# Side-chain swaps in a nanobody against a galectin

The target was a mammalian galectin: MRKLVFALNLTCYPFSYGFVINLGQGTDKLNLHFNPRFSESTIACNSLDGSNWGQEQRADHLCFSPGSEVKFTVTFESDKFKVKLPDGHELTFPNRLGHSHLSYLSVRGGFNTTSFKLKE

The starting design was a 122-residue nanobody: QVQLQESGGGLVQAGGSLRLSCAASGNISRISIMGWYRQAPGKEREFVASIIRNGRAYYADSVKGRFTISRDNAKNTVYLQMNSLKPEDTAVYYCAVLERIRPHDPDERYYWGQGTQVTVSS

Numbering is sequential along each chain, with no antibody scheme applied. All structures and binding outcomes here were computed, and none were measured.

The nanobody sat over the target's P14–Y17 loop, surrounding F15 with its own I33, Y37, F47, S50, A96, L98 and Y110. CDR2 lay against the target's S39, S65 and P66, while CDR3 extended to the target's R37, W53 and R108. This design was the first template, meaning the best design so far, on which each variant was built and against which it was judged.

## 1. R56Q/L98W

In CDR2, R56 grazed the target's S41 and L62, while L98 in CDR3 rested on the target's F15, S16 and Y17. Predicted affinity fell sharply. No reliable pose emerged, but tryptophan may have been too bulky for the space beside that loop.

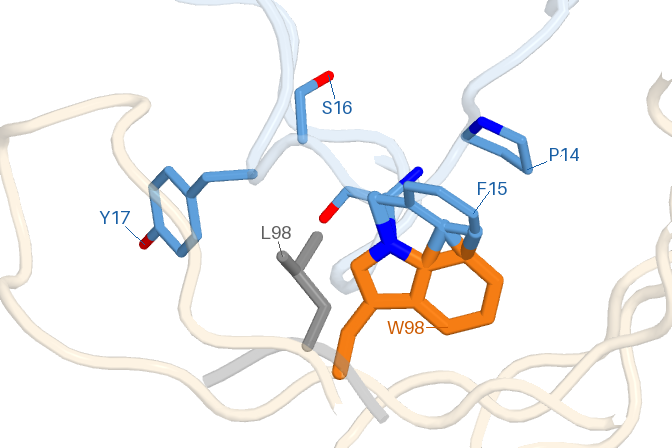
L98W beside the target's P14–Y17, with the old side chain gray, the new one orange and target residues blue. These views use one predicted model apiece and draw its polar contacts as dashes; only those that persist from model to model count as bonds in the text.

## 2. Y58S/P103F

Y58 in CDR2 lay on the target's S65 and P66, and the backbone of P103 in CDR3 hydrogen-bonded to the target's R37. The variant scored below the template. S58 only brushed the target's P66, and F103 kept just a faint contact with its R37. Losing either the ring's packing or the hydrogen bond could explain the drop.

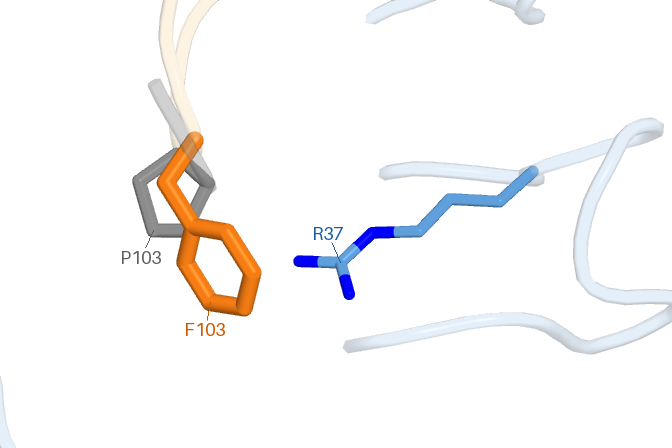
P103F next to the target's R37.

## 3. Y58R/V97D

Y58 covered the target's S65 and P66, whereas V97 in CDR3 hardly reached the target's F15. These swaps were expected to reduce affinity greatly, and the pose became uncertain. Both put charge in place of a neutral side chain, which may be costly near nonpolar surfaces.

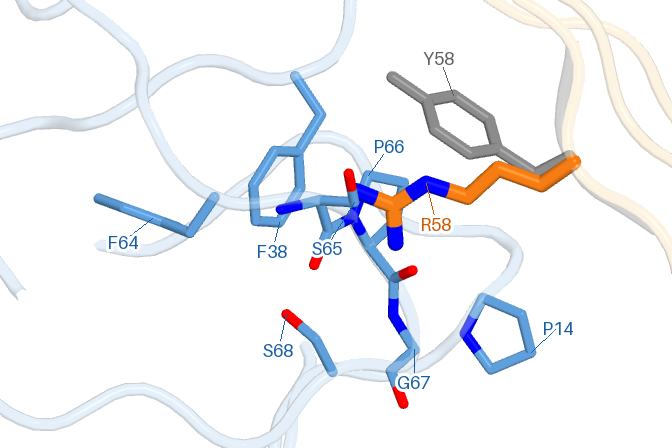
Y58R, laid onto the earlier design's pose, near the target's F38, S65 and P66.

## 4. Y58F/H104I

Here the residues replaced were Y58, against the target's S65 and P66, and H104 in CDR3, against the target's W53. Predicted affinity fell, with no dependable pose to inspect. Phenylalanine removes only a hydroxyl, while isoleucine gives up a flat, polar ring, but their effects could not be separated.

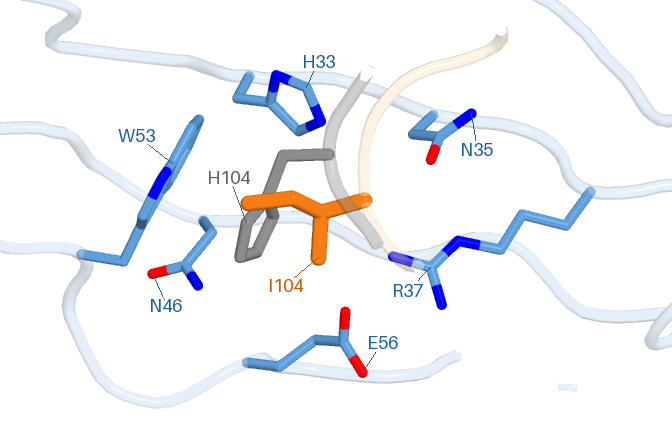
H104I among the target's H33, R37 and W53.

## 5. N54S/H104L

N54 in CDR2 made only glancing contact with the target's S41, and H104 leaned on the target's W53. This variant also scored below the template and could not be placed with confidence. A second aliphatic replacement at 104 suggested that hydrophobicity alone might not substitute for histidine.

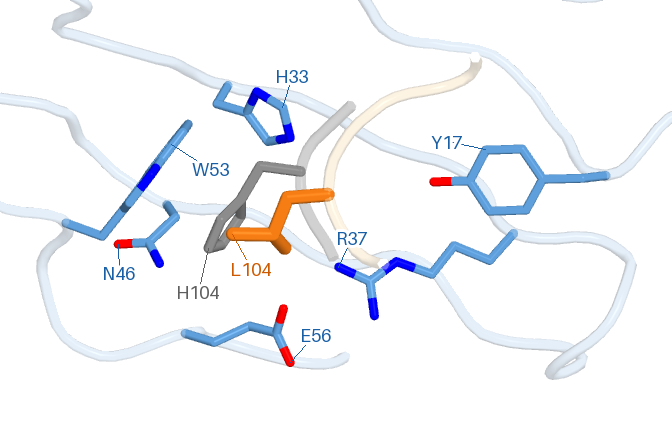
H104L near the target's H33, R37 and W53.

## 6. Y58N/H104P

The rings of Y58 and H104 met the target's S65/P66 and W53, respectively. Replacing both was expected to reduce affinity. The pose was unresolved, though asparagine offers less packing surface and proline could have bent CDR3.

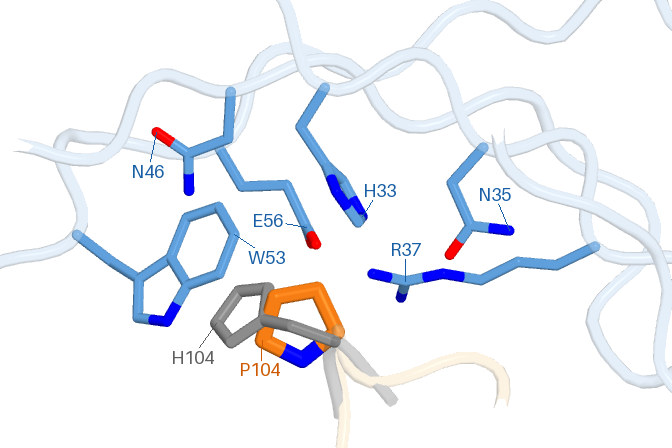
H104P with the target's H33, R37 and W53.

## 7. Y58Q/P106W

Y58 sat on the target's S65 and P66, and P106 in CDR3 nestled against the target's V20, R108 and G109. Predicted affinity went down, and no trustworthy pose was found. Glutamine lacks the aromatic face, and tryptophan may have crowded the spot that proline filled.

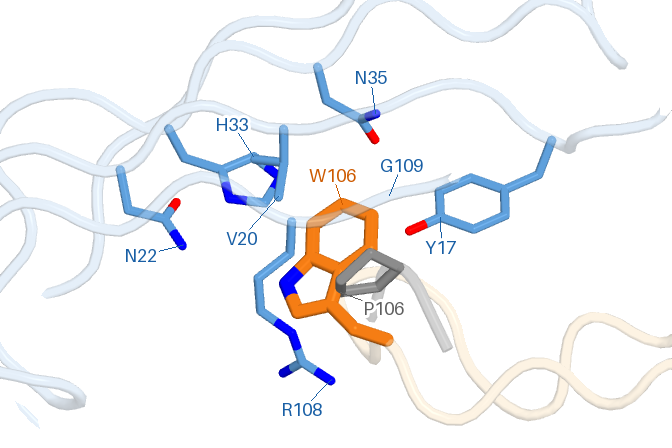
P106W beside the target's V20, R108 and G109.

## 8. I33Y/R100F

I33 in CDR1 touched the target's F15, Y17 and S39. R100 in CDR3 lay on the target's Y17 and formed a salt bridge with its E40, but also came close to its positively charged R37. The variant scored far below the template. Without a reliable pose, crowding from the added rings was only a plausible guess.

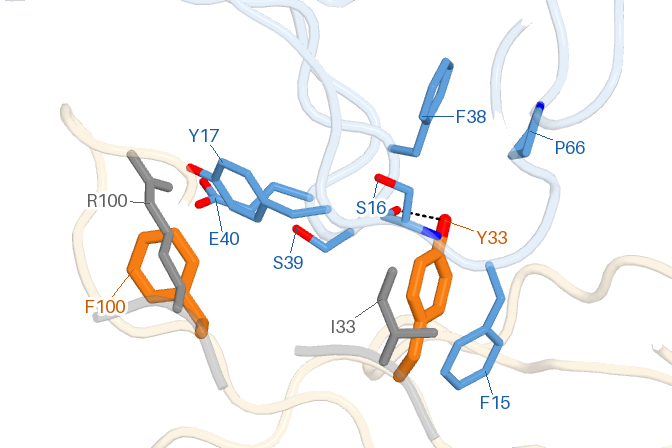
I33Y/R100F around the target's F15, Y17, S39 and E40.

## 9. Y58W/A96V

Y58 rested on the target's S65 and P66, and A96 in CDR3 on the target's F15. Predicted affinity rose, and this variant became the template.

W58 kept the old contacts and also reached the target's F38, while V96 stayed against the target's F15. Elsewhere, the binder's R56 and H104 gained hydrogen bonds to the target's S41 and W53, respectively. A broader ring and a slightly larger nonpolar side chain probably filled the interface better, though neither swap was tested alone.

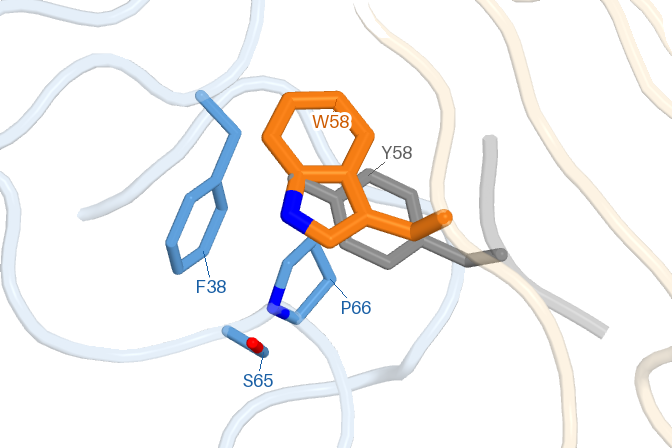
Y58W against the target's F38, S65 and P66.

## 10. V96L/P106H

V96 touched the target's F15, and P106 lay across the target's Y17, V20, R108 and G109. Predicted affinity was essentially unchanged, so the template stayed.

L96 still met the target's F15, while H106 packed against its G18 and G109 and hydrogen-bonded to the G18 backbone. The binder's R100 regained a salt bridge with the target's E40, and H104 reached the target's H33, but D105 lost its salt bridge to the target's R108. Gains and losses may have cancelled.

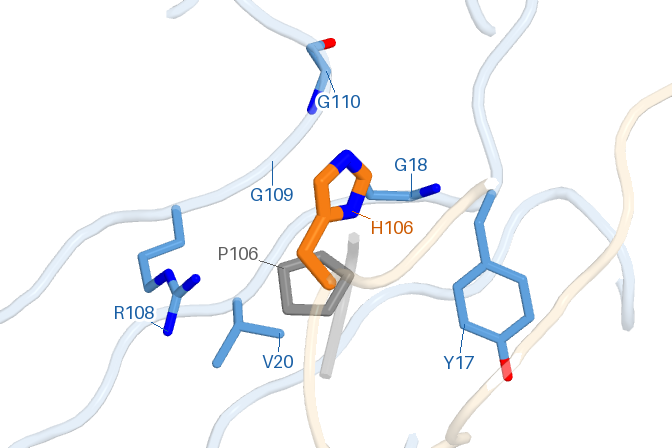
P106H near the target's G18, R108 and G109.

## 11. S50D/R100L

S50 in CDR2 bordered the target's F15, and R100 lay on the target's Y17, near its R37. A steep fall in predicted affinity followed, with no credible pose. Burying aspartate against a phenyl ring was a likely penalty, although leucine could have contributed.

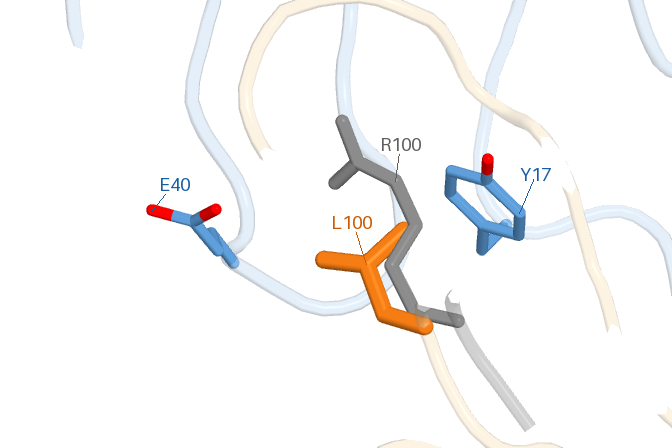
R100L beside the target's Y17 and E40.

## 12. R56Y/V96Q

R56 hydrogen-bonded to the target's S41, and V96 pressed against the target's F15. The pair was expected to reduce affinity.

Y56 found no lasting contact, and Q96 only skimmed the target's P14 and F15. The binder's Y37 gained a hydrogen bond to the target's F15 backbone and W58 reached that residue too, but L98 and Y110 lost their packing on it, and F47 left the target's P14. Polar glutamine may have unsettled this cluster, adding to the lost S41 bond.

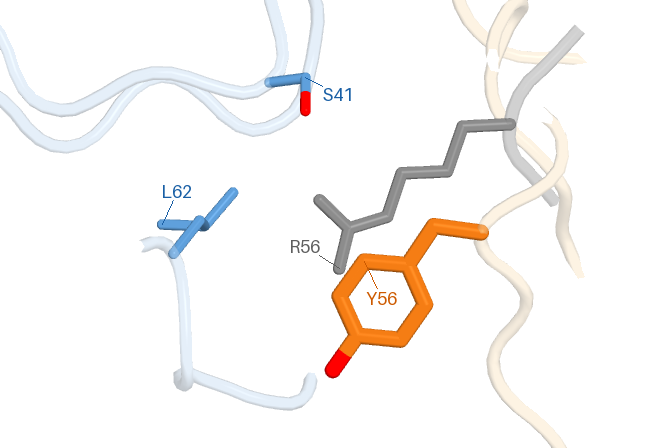
R56Y near the target's S41 and L62.

## 13. I52V/L98K

I52 in CDR2 contacted the target's S39, and L98 spanned the target's F15, S16 and Y17. The result scored far below the template and had no convincing pose. Valine is a modest trim, so lysine's charge between aromatic residues seemed the likelier cause.

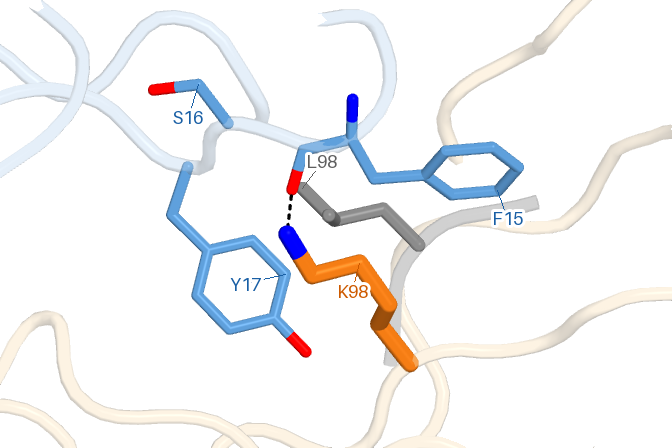
L98K against the target's F15, S16 and Y17.

## 14. D105Y/Y110K

In CDR3, D105 formed a salt bridge with the target's R108, while Y110 packed on the target's F15 and hydrogen-bonded to its backbone. These swaps were expected to enhance affinity, and both were carried forward.

Y105 only brushed the target's Y17 and W53. K110 preserved both interactions with the target's F15, so a ring appeared unnecessary there. The binder's I52 gained contact with the target's S41 and R100 paired with the target's E40, while P106 left the target's V20. These mixed changes did not clearly explain the gain.

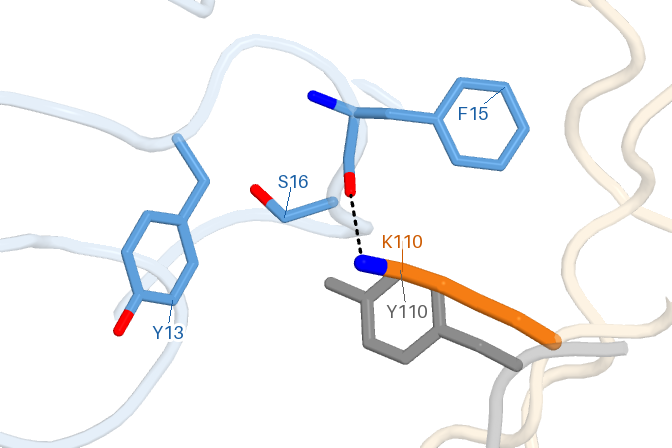
Y110K beside the target's Y13, F15 and S16.

## 15. R100V/P106A

R100 paired with the target's E40 but sat near the like charge of its R37. P106 touched the target's Y17 and R108. Predicted affinity rose, making this the new template.

V100 packed on the target's Y17, A106 kept contact with the target's R108, and H104 reached the target's H33. Relief of repulsion may have outweighed the lost salt bridge, or alanine may have let CDR3 settle. Phenylalanine and leucine had also removed the charge at 100 in variants that scored poorly, so size or their partner swaps presumably mattered.

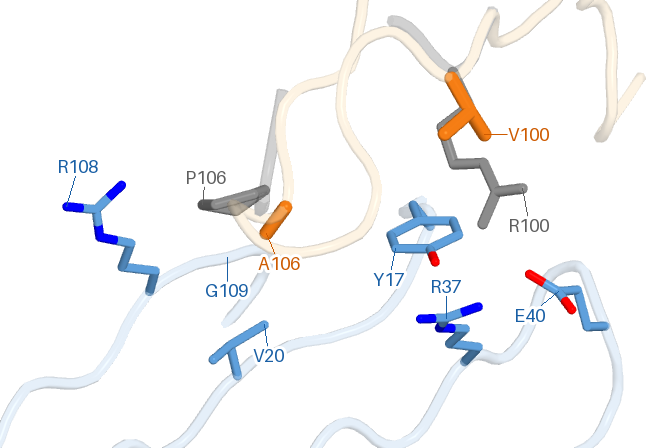
R100V/P106A among the target's Y17, R37, E40 and R108.

## 16. I31S/R53Y

Neither I31 in CDR1 nor R53 in CDR2 had a persistent contact with the target. The variant scored level with the template, which was retained. S31 just grazed the target's S39 and Y53 remained unengaged, consistent with both positions being peripheral.

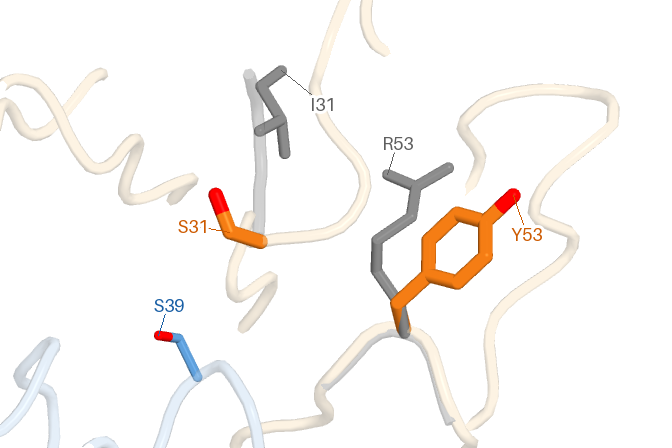
I31S/R53Y near the target's S39, with the old binder laid onto the new pose.

## 17. W58F/E108H

W58 lay on the target's S65 and P66. The binder's E108, in CDR3, packed on the target's Y17 and hydrogen-bonded to its backbone. Predicted affinity fell, and neither swap was kept.

F58 reached only the target's P66, and H108 still touched the target's Y17 but lacked the hydrogen bond. The binder's L98 and V100 also lost contact with that tyrosine, and A106 left the target's R108. The smaller ring probably covered less surface, and glutamate may have been steadying CDR3.

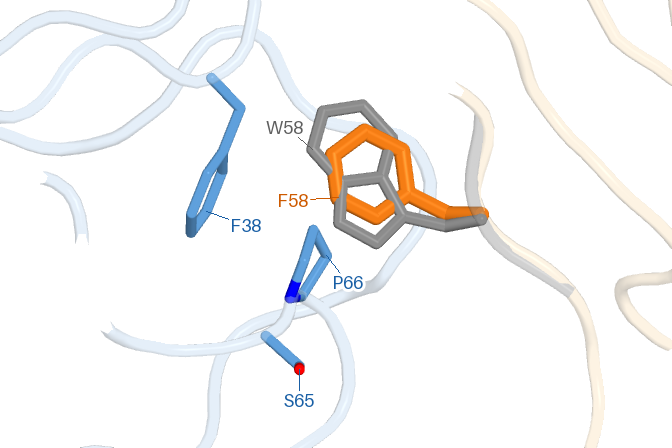
W58F beside the target's F38, S65 and P66.

## The final design and what the target wants

Variant 15 was the best overall, carrying Y58W/A96V/R100V/D105Y/P106A/Y110K. It had a confidently modelled interface and scored far above the start.

Final sequence: QVQLQESGGGLVQAGGSLRLSCAASGNISRISIMGWYRQAPGKEREFVASIIRNGRAWYADSVKGRFTISRDNAKNTVYLQMNSLKPEDTAVYYCVVLEVIRPHYADERKYWGQGTQVTVSS

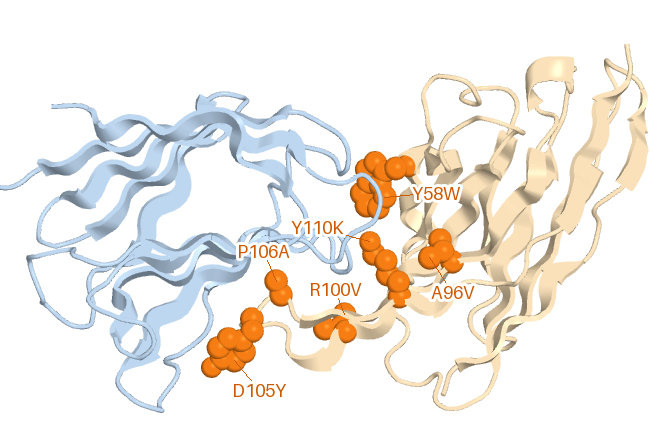
The final complex, with the target pale blue, the binder pale orange and side chains that differ from the start as orange spheres.

The predictions favored a snug, largely nonpolar enclosure for the target's F15, built from the binder's I33, Y37, F47, S50, V96 and L98. Valine or leucine suited position 96, and tyrosine or lysine at 110 could hold the hydrogen bond to the target's F15 backbone. The target's Y17 was best served by compact packing from L98, V100 and P103, plus a hydrogen bond from the binder's E108 to its backbone.

Farther out, the favored binder had tryptophan at 58 over the target's S65 and P66, I52 and R56 at the target's S39 and S41, histidine at 104 against the target's H33 and W53, and a small residue at 106 beside the target's R108. Salt bridges to the target's E40 and R108 appeared dispensable.

The predictions argued against charge at binder positions 50, 97 and 98, glutamine at 96, large rings at 33 and 98, tryptophan at 106, smaller residues at 58, and aliphatic replacements for H104. Because every swap came with a partner, these preferences remain inferences from pairs.